User: One arginine of the target, a Sel1 repeat family protein from Tahibacter, is ringed by acidic side chains from a 92-residue minibinder.

Target: MLEETLFNAADAAYDAADYATAFRLFTQCAELGESAAMSRLALMCDLGHGVPIDIEAAVAWDLKAIEAGCTSSMFNLAVTFRRCGQIRSSRLWFERALDAGHGEAAIELAKLYSVSDREADTAIAYLRRALEFDDLIDDDRAEAQELLARDPRDW

Starting binder: MSKLSKSEREELREILRELKELKERLRKGANFTFEDFEDLNEIVAKELSEKFPKLSKEEIRRLVAEVLFPPTGTKIRIVDGGESEREKIFRR

Backbone model:
């Protein structure tokens, strides 16, 4: 209850763009062991909200969130590595996110494998795996369907 | 890039253009897999970091990956302590 109240206050500060307050309150939530707050701190470090952009800190917070049970942070960590050009690390964490039940990771794996014309069938297989997830959100489902309608070599 | 002279920027752009041409040949070639592209990405980023020490390793990794791999547009999931998530779209 108190932890939920602190998280909600941090989230409200974030939505109001009071990033200094949000960062402070999310830090308190993370010190209490809330994995969602650790994931929010990773996002804030990645985007420079309330602190200067610090990708190393973003990675560290996502890893802590994962250790605390937030599997959504596996996907976010993979995206951070993708944006940083650390492609091997990105692929490994997308694979872990997919294994943990995050179907959107298969869409990102499909895009990565499409770089090799020889592995077009692997890219297609990943898109089909993504579409097997009943909880894939509408935007991701539409993206997977649009890509499947096209040749991976042209993505 | 702002740290580089005009001459250095021109040299870097030429190297990246050559890398793109190489990428297109390799993707269509007989034996180059995605994992080989992972290796190529790391090798080229290391070599360019040595050649352009004024640029951070992160900036060089981004530049090389932009040439070798499809554009980024991947959404970050915002975790709010429950099942709801807000999407964030990164530009390609």

Does N31G, in the loop after helix 1, make it a weaker binder?

Expert: All structures and effects here are computed from comparisons of modelled interfaces, not measured. No, the mutant is predicted to bind more strongly, and becomes the baseline. Glycine gives up a hydrogen bond to target R118, while binder F69 gains a backbone one to target R82. A more flexible loop may let the binder settle better.

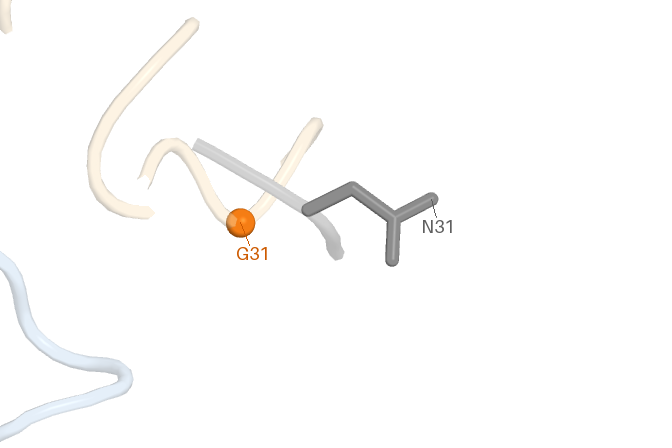
N31G, with no target residue near enough to draw; close-ups show old side chains gray, new ones orange and target residues blue. Here and below, any dashes link polar atoms that lie close in one sampled model; only those that persist from model to model count as bonds in the text.

User: Should I expect E58W, in helix 3, to leave binding intact or change it?

Expert: Expect it to stay intact. Tryptophan removes a like charge near target E56 and rests against E56, C84 and Q86, but binder E42 loses its salt bridge to target R88, perhaps offsetting that. The baseline stays.

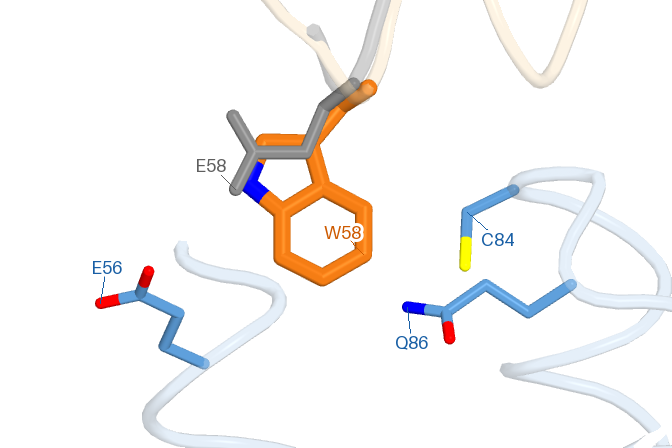
E58W with target E56, C84 and Q86.

User: Say what R86P, in strand 2, does to the interaction.

Expert: Nothing notable is predicted, so the baseline stands. Neither arginine nor proline makes lasting contact with the target in this pose.

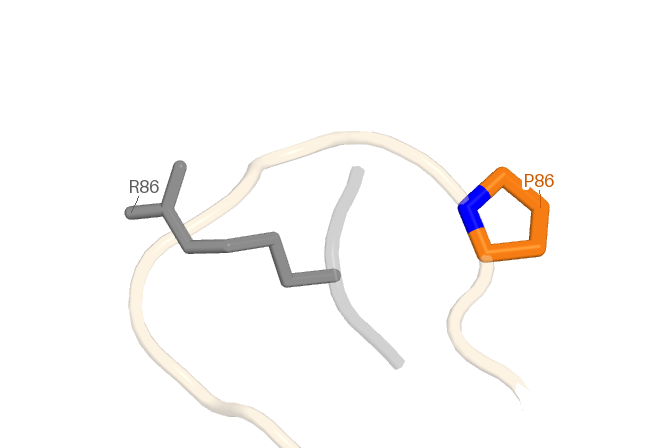
R86P, with no target residue near enough to draw.

User: Is binding preserved, improved or reduced following D80S and E87K?

Expert: Preserved in the prediction, and neither is kept. Binder loop position 80 only grazes target F7 and A36 either way, and position 87, in strand 2, has no steady partner with either charge.

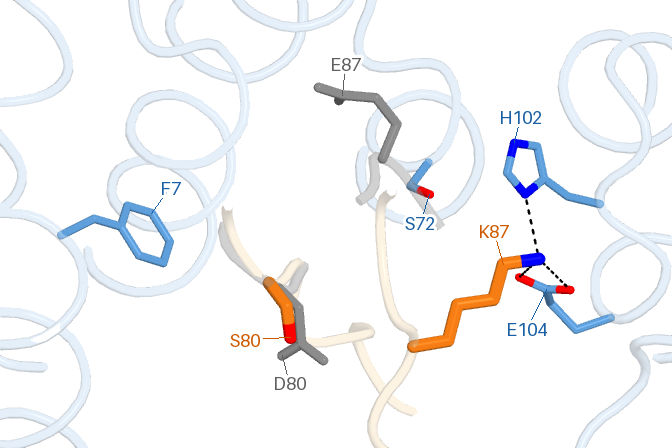
D80S and E87K with target F7, S72, H102 and E104.

User: Following R27Y in helix 1 and E35W in helix 2, how does the mutant compare with the baseline?

Expert: It is predicted to bind far worse, and is dropped. Tyrosine lies along target V115 to D117 but forfeits the salt bridge to D117. Tryptophan presses against target R88 and R91, and binder E42 and E38 lose their respective bridges to them. Lost charge pairing is a plausible cause, though neither substitution can be singled out.

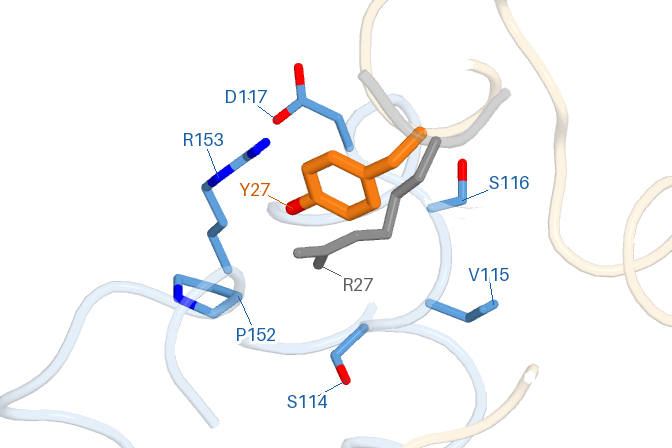
R27Y with target V115, S116, D117 and R153.

User: Briefly, what is the expected effect of E38D, in helix 2?

Expert: Essentially none is expected, and the baseline stays. The shorter acid still pairs with target R88 but no longer reaches R91, suggesting that this bridge is dispensable.

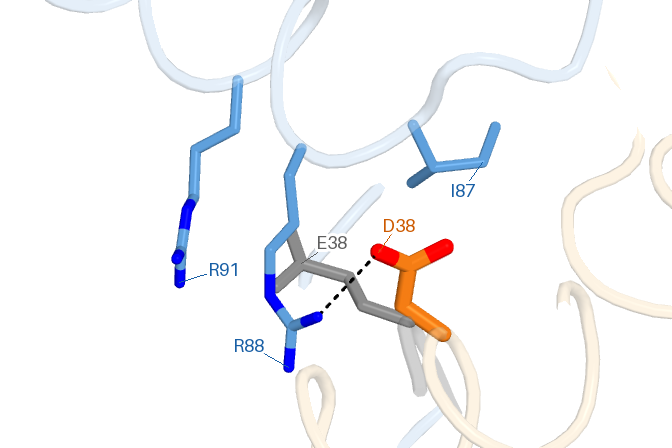
E38D with target I87, R88 and R91.

User: Do R61L in helix 3 and R77K in strand 1 weaken binding?

Expert: No, predicted binding is unchanged, as is the baseline. Leucine covers target G85 as arginine did. Lysine keeps the salt bridge to target E104 and the backbone hydrogen bond to N76, losing the bridge to D140 while touching S72 and H102.

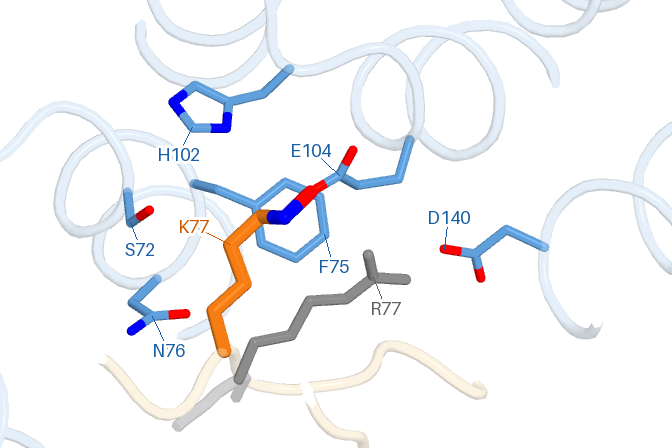
R77K with target S72, F75, N76, H102, E104 and D140.

User: Should I expect I76Q, in strand 1, to change binding?

Expert: No, it should stay intact, and the baseline remains. Isoleucine sits against target L43, D46, N76 and V79, whereas glutamine merely brushes F75. The contacts do not explain why that loss costs so little.

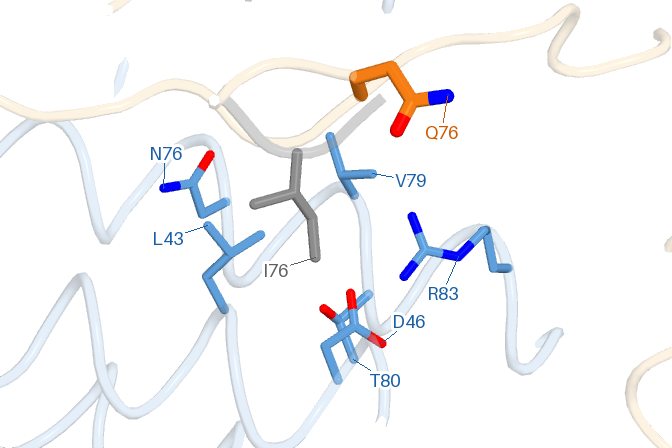
I76Q with target L43, D46, N76 and V79.

User: What does F34E, in helix 2, do to the interaction?

Expert: It loosens the modelled interaction and is rejected. Phenylalanine nestles among target I87, R91, L112 and Y113. Glutamate pairs with R91 but loses L112 and brings a like charge near E119, and the pose shifts. This largely hydrophobic patch seems ill suited to an acid.

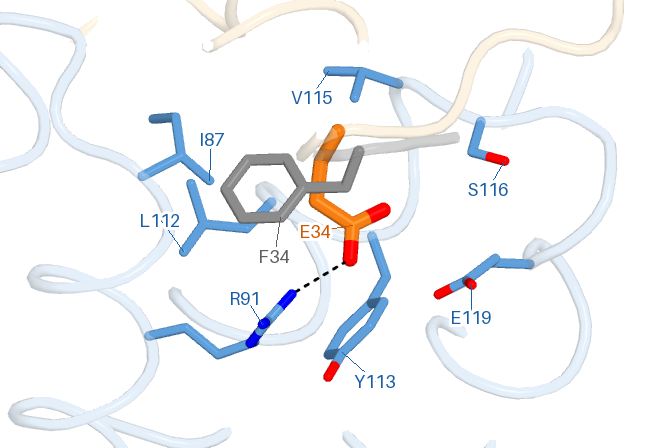
F34E with target I87, R91, L112, Y113 and E119.

User: Do R27K in helix 1 and K75Y in strand 1 preserve, improve or reduce binding?

Expert: They improve predicted binding, giving a new baseline. Lysine 27 retains the salt bridge to target D117. Where lysine 75 hardly met the target, tyrosine lies against L43, L47, V79 and R83 and hydrogen-bonds to D46 and T80. The pose shifts as it takes over the site binder I76 held. A ring with a polar tip suits that mixed surface, although the two substitutions are not tested separately.

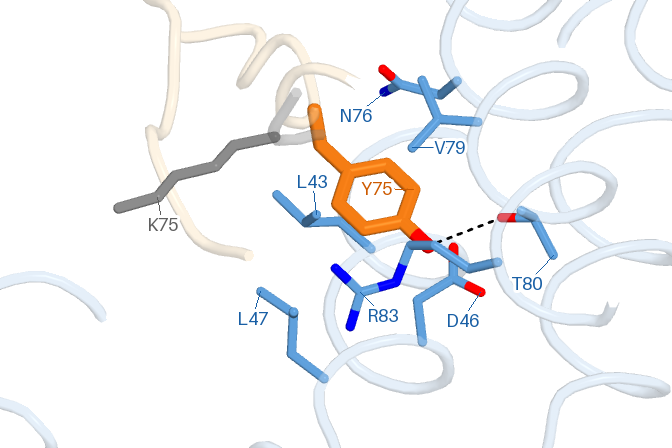
K75Y with target L43, D46, L47, V79, T80 and R83.

User: With F34L, plus T72A in the loop before strand 1, how does the mutant compare?

Expert: It is predicted to bind comparably, so the baseline holds. Leucine loses target I87 but keeps R91, L112 and Y113. Alanine still touches target R82, without threonine's hydrogen bond to E108.

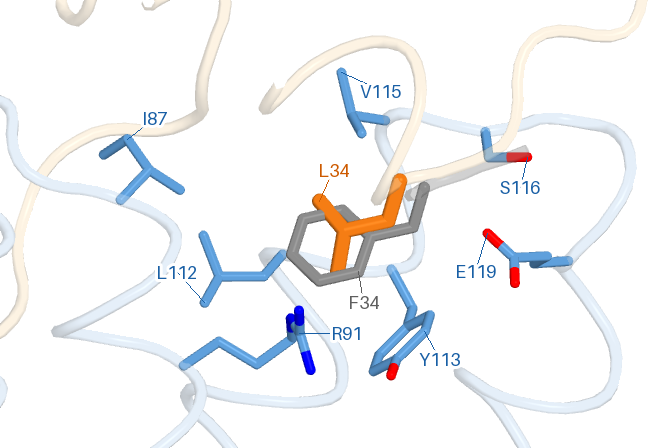
F34L with target I87, R91, L112 and Y113.

User: What effect is expected from G73K, in that same loop?

Expert: It is expected to diminish binding, and is discarded. Lysine adds salt bridges to target D140 and E143 but approaches the like-charged K111. Binder Y75 loses target L47, and binder R77 loses Y14 and L43, so a side chain here may unseat the following strand.

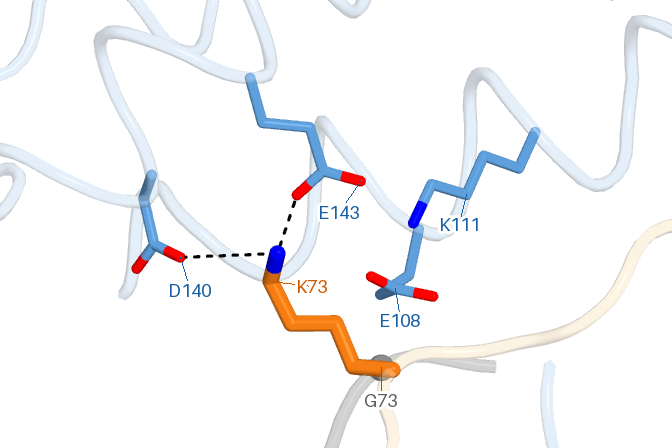
G73K with target E108, K111, D140 and E143.

User: Do F34L and E38M together make a weaker binder?

Expert: No, computed binding is about the same, and the baseline is retained. Leucine still meets target L112 and Y113. Methionine trades salt bridges for packing against target I87, R88 and R91, while binder E35 pairs with both arginines, possibly compensating.

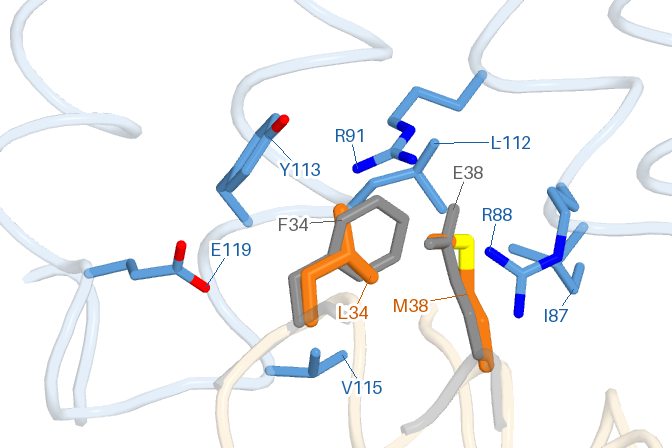
F34L and E38M with target I87, R88, R91, L112 and Y113.

User: Should I expect R86Y to leave binding intact or change it?

Expert: Expect a change for the worse, so it is not adopted. In the current pose, binder R86 hydrogen-bonds to target H102 and pairs with E104; tyrosine does neither. Proline was probably tolerated because the arginine had no steady partner in the earlier pose.

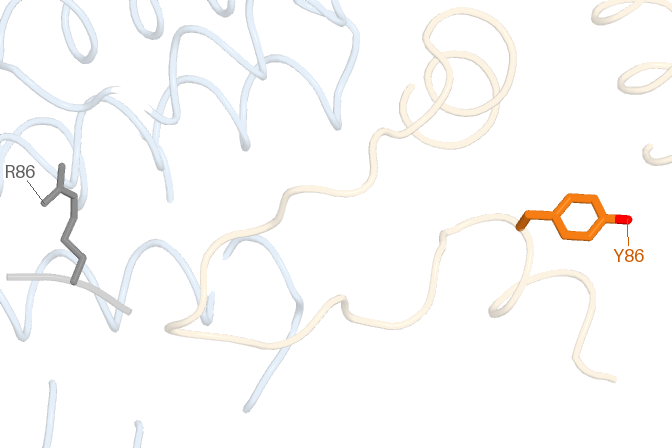
R86Y, with no target residue near enough to draw.

User: Say what K20R, in helix 1, does together with G73K.

Expert: The pair loosens the predicted interaction and is set aside. Binder position 20 stays clear of the target. Lysine 73 again bridges to target D140 and E143, now without the backbone hydrogen bond to E108, and the same strand contacts vanish. G73K is the likely cause, given its effect alone.

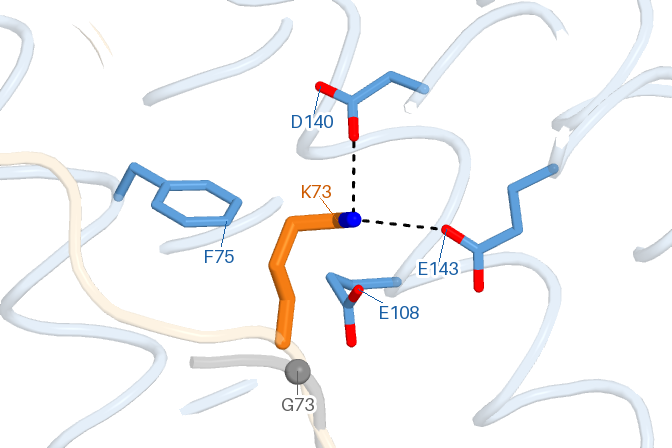
G73K with target F75, E108, D140 and E143.

User: Is binding preserved, improved or reduced by A65Y, in helix 3?

Expert: Greatly reduced in the prediction, so alanine stays. It fits against target G85 and I87. Tyrosine also reaches R82, and binder F69 and P70 both lose their backbone hydrogen bonds to that arginine. The ring is probably too bulky for the space.

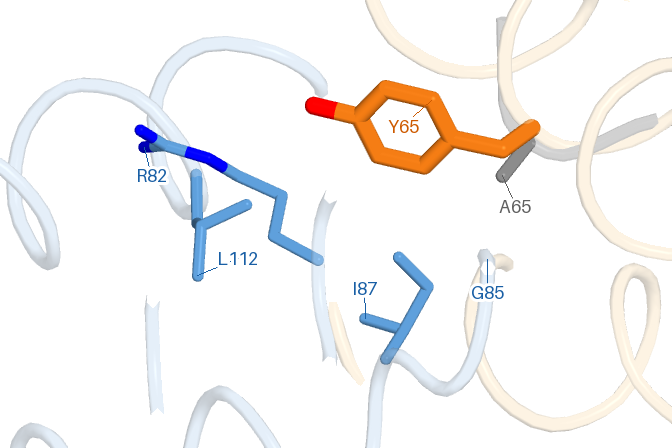
A65Y with target R82, G85, I87 and L112.

User: How does a mutant with F34I and E58V compare with the baseline?

Expert: It should bind comparably, and does not replace it. Isoleucine loses target R91 but holds I87, L112 and Y113, again consistent with a hydrophobic preference. Valine swaps a glancing contact with target C84 for packing against I55.

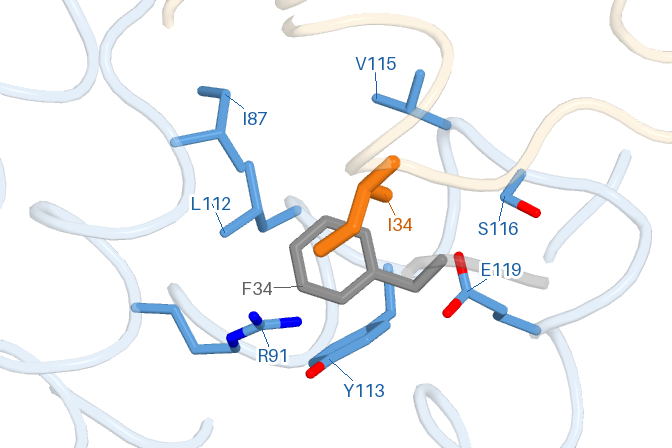
F34I with target I87, R91, L112 and Y113.

User: In short, what is the expected effect of I76Y?

Expert: Diminished binding is expected, so isoleucine is kept. It now lies against target F75 and E104, with a backbone hydrogen bond to N76. Tyrosine instead hydrogen-bonds to target D46, T80 and R83, and the pose shifts. That is the site binder Y75 occupies in the baseline, so the two rings probably compete.

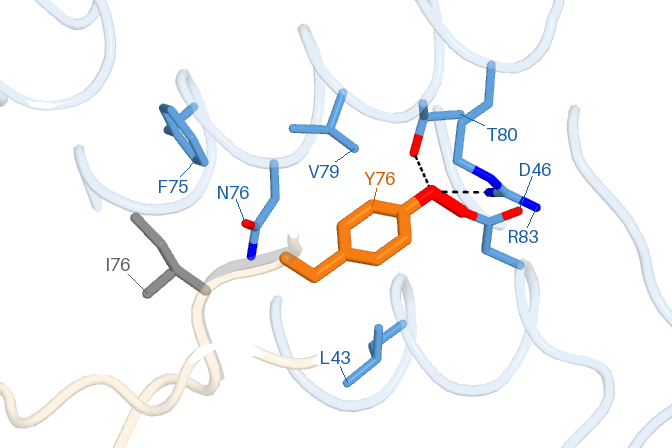
I76Y with target L43, D46, N76, V79, T80 and R83.

User: Which design comes out best, and what does this target want?

Expert: The best carries R27K, N31G and K75Y, and is predicted to bind far better than the start, with a confidently modelled interface.

Final binder: MSKLSKSEREELREILRELKELKERLKKGAGFTFEDFEDLNEIVAKELSEKFPKLSKEEIRRLVAEVLFPPTGTYIRIVDGGESEREKIFRR

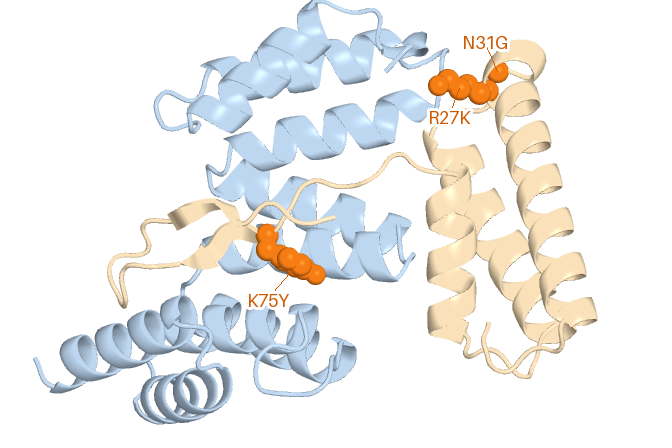
The final complex, target pale blue and binder pale orange, with side chains that differ from the start as orange spheres.

The predictions favor a hydrophobic side chain at binder position 34, against target L112 and Y113, and tyrosine at 75, reaching target D46 and T80. They favor positive charges at binder 27 and 86, facing target D117 and E104. Helix 2 supplies acids for target R88, although binder position 38 tolerates aspartate and, alongside F34L, methionine.

Small residues are favored at other binder positions: glycine at 31 and 73, and alanine at 65. The predictions argue against an acid at 34, bulk at 65, lysine at 73, tyrosine at 86, a second tyrosine at 76, and R27Y combined with E35W. New contacts seem to help little when they displace existing ones.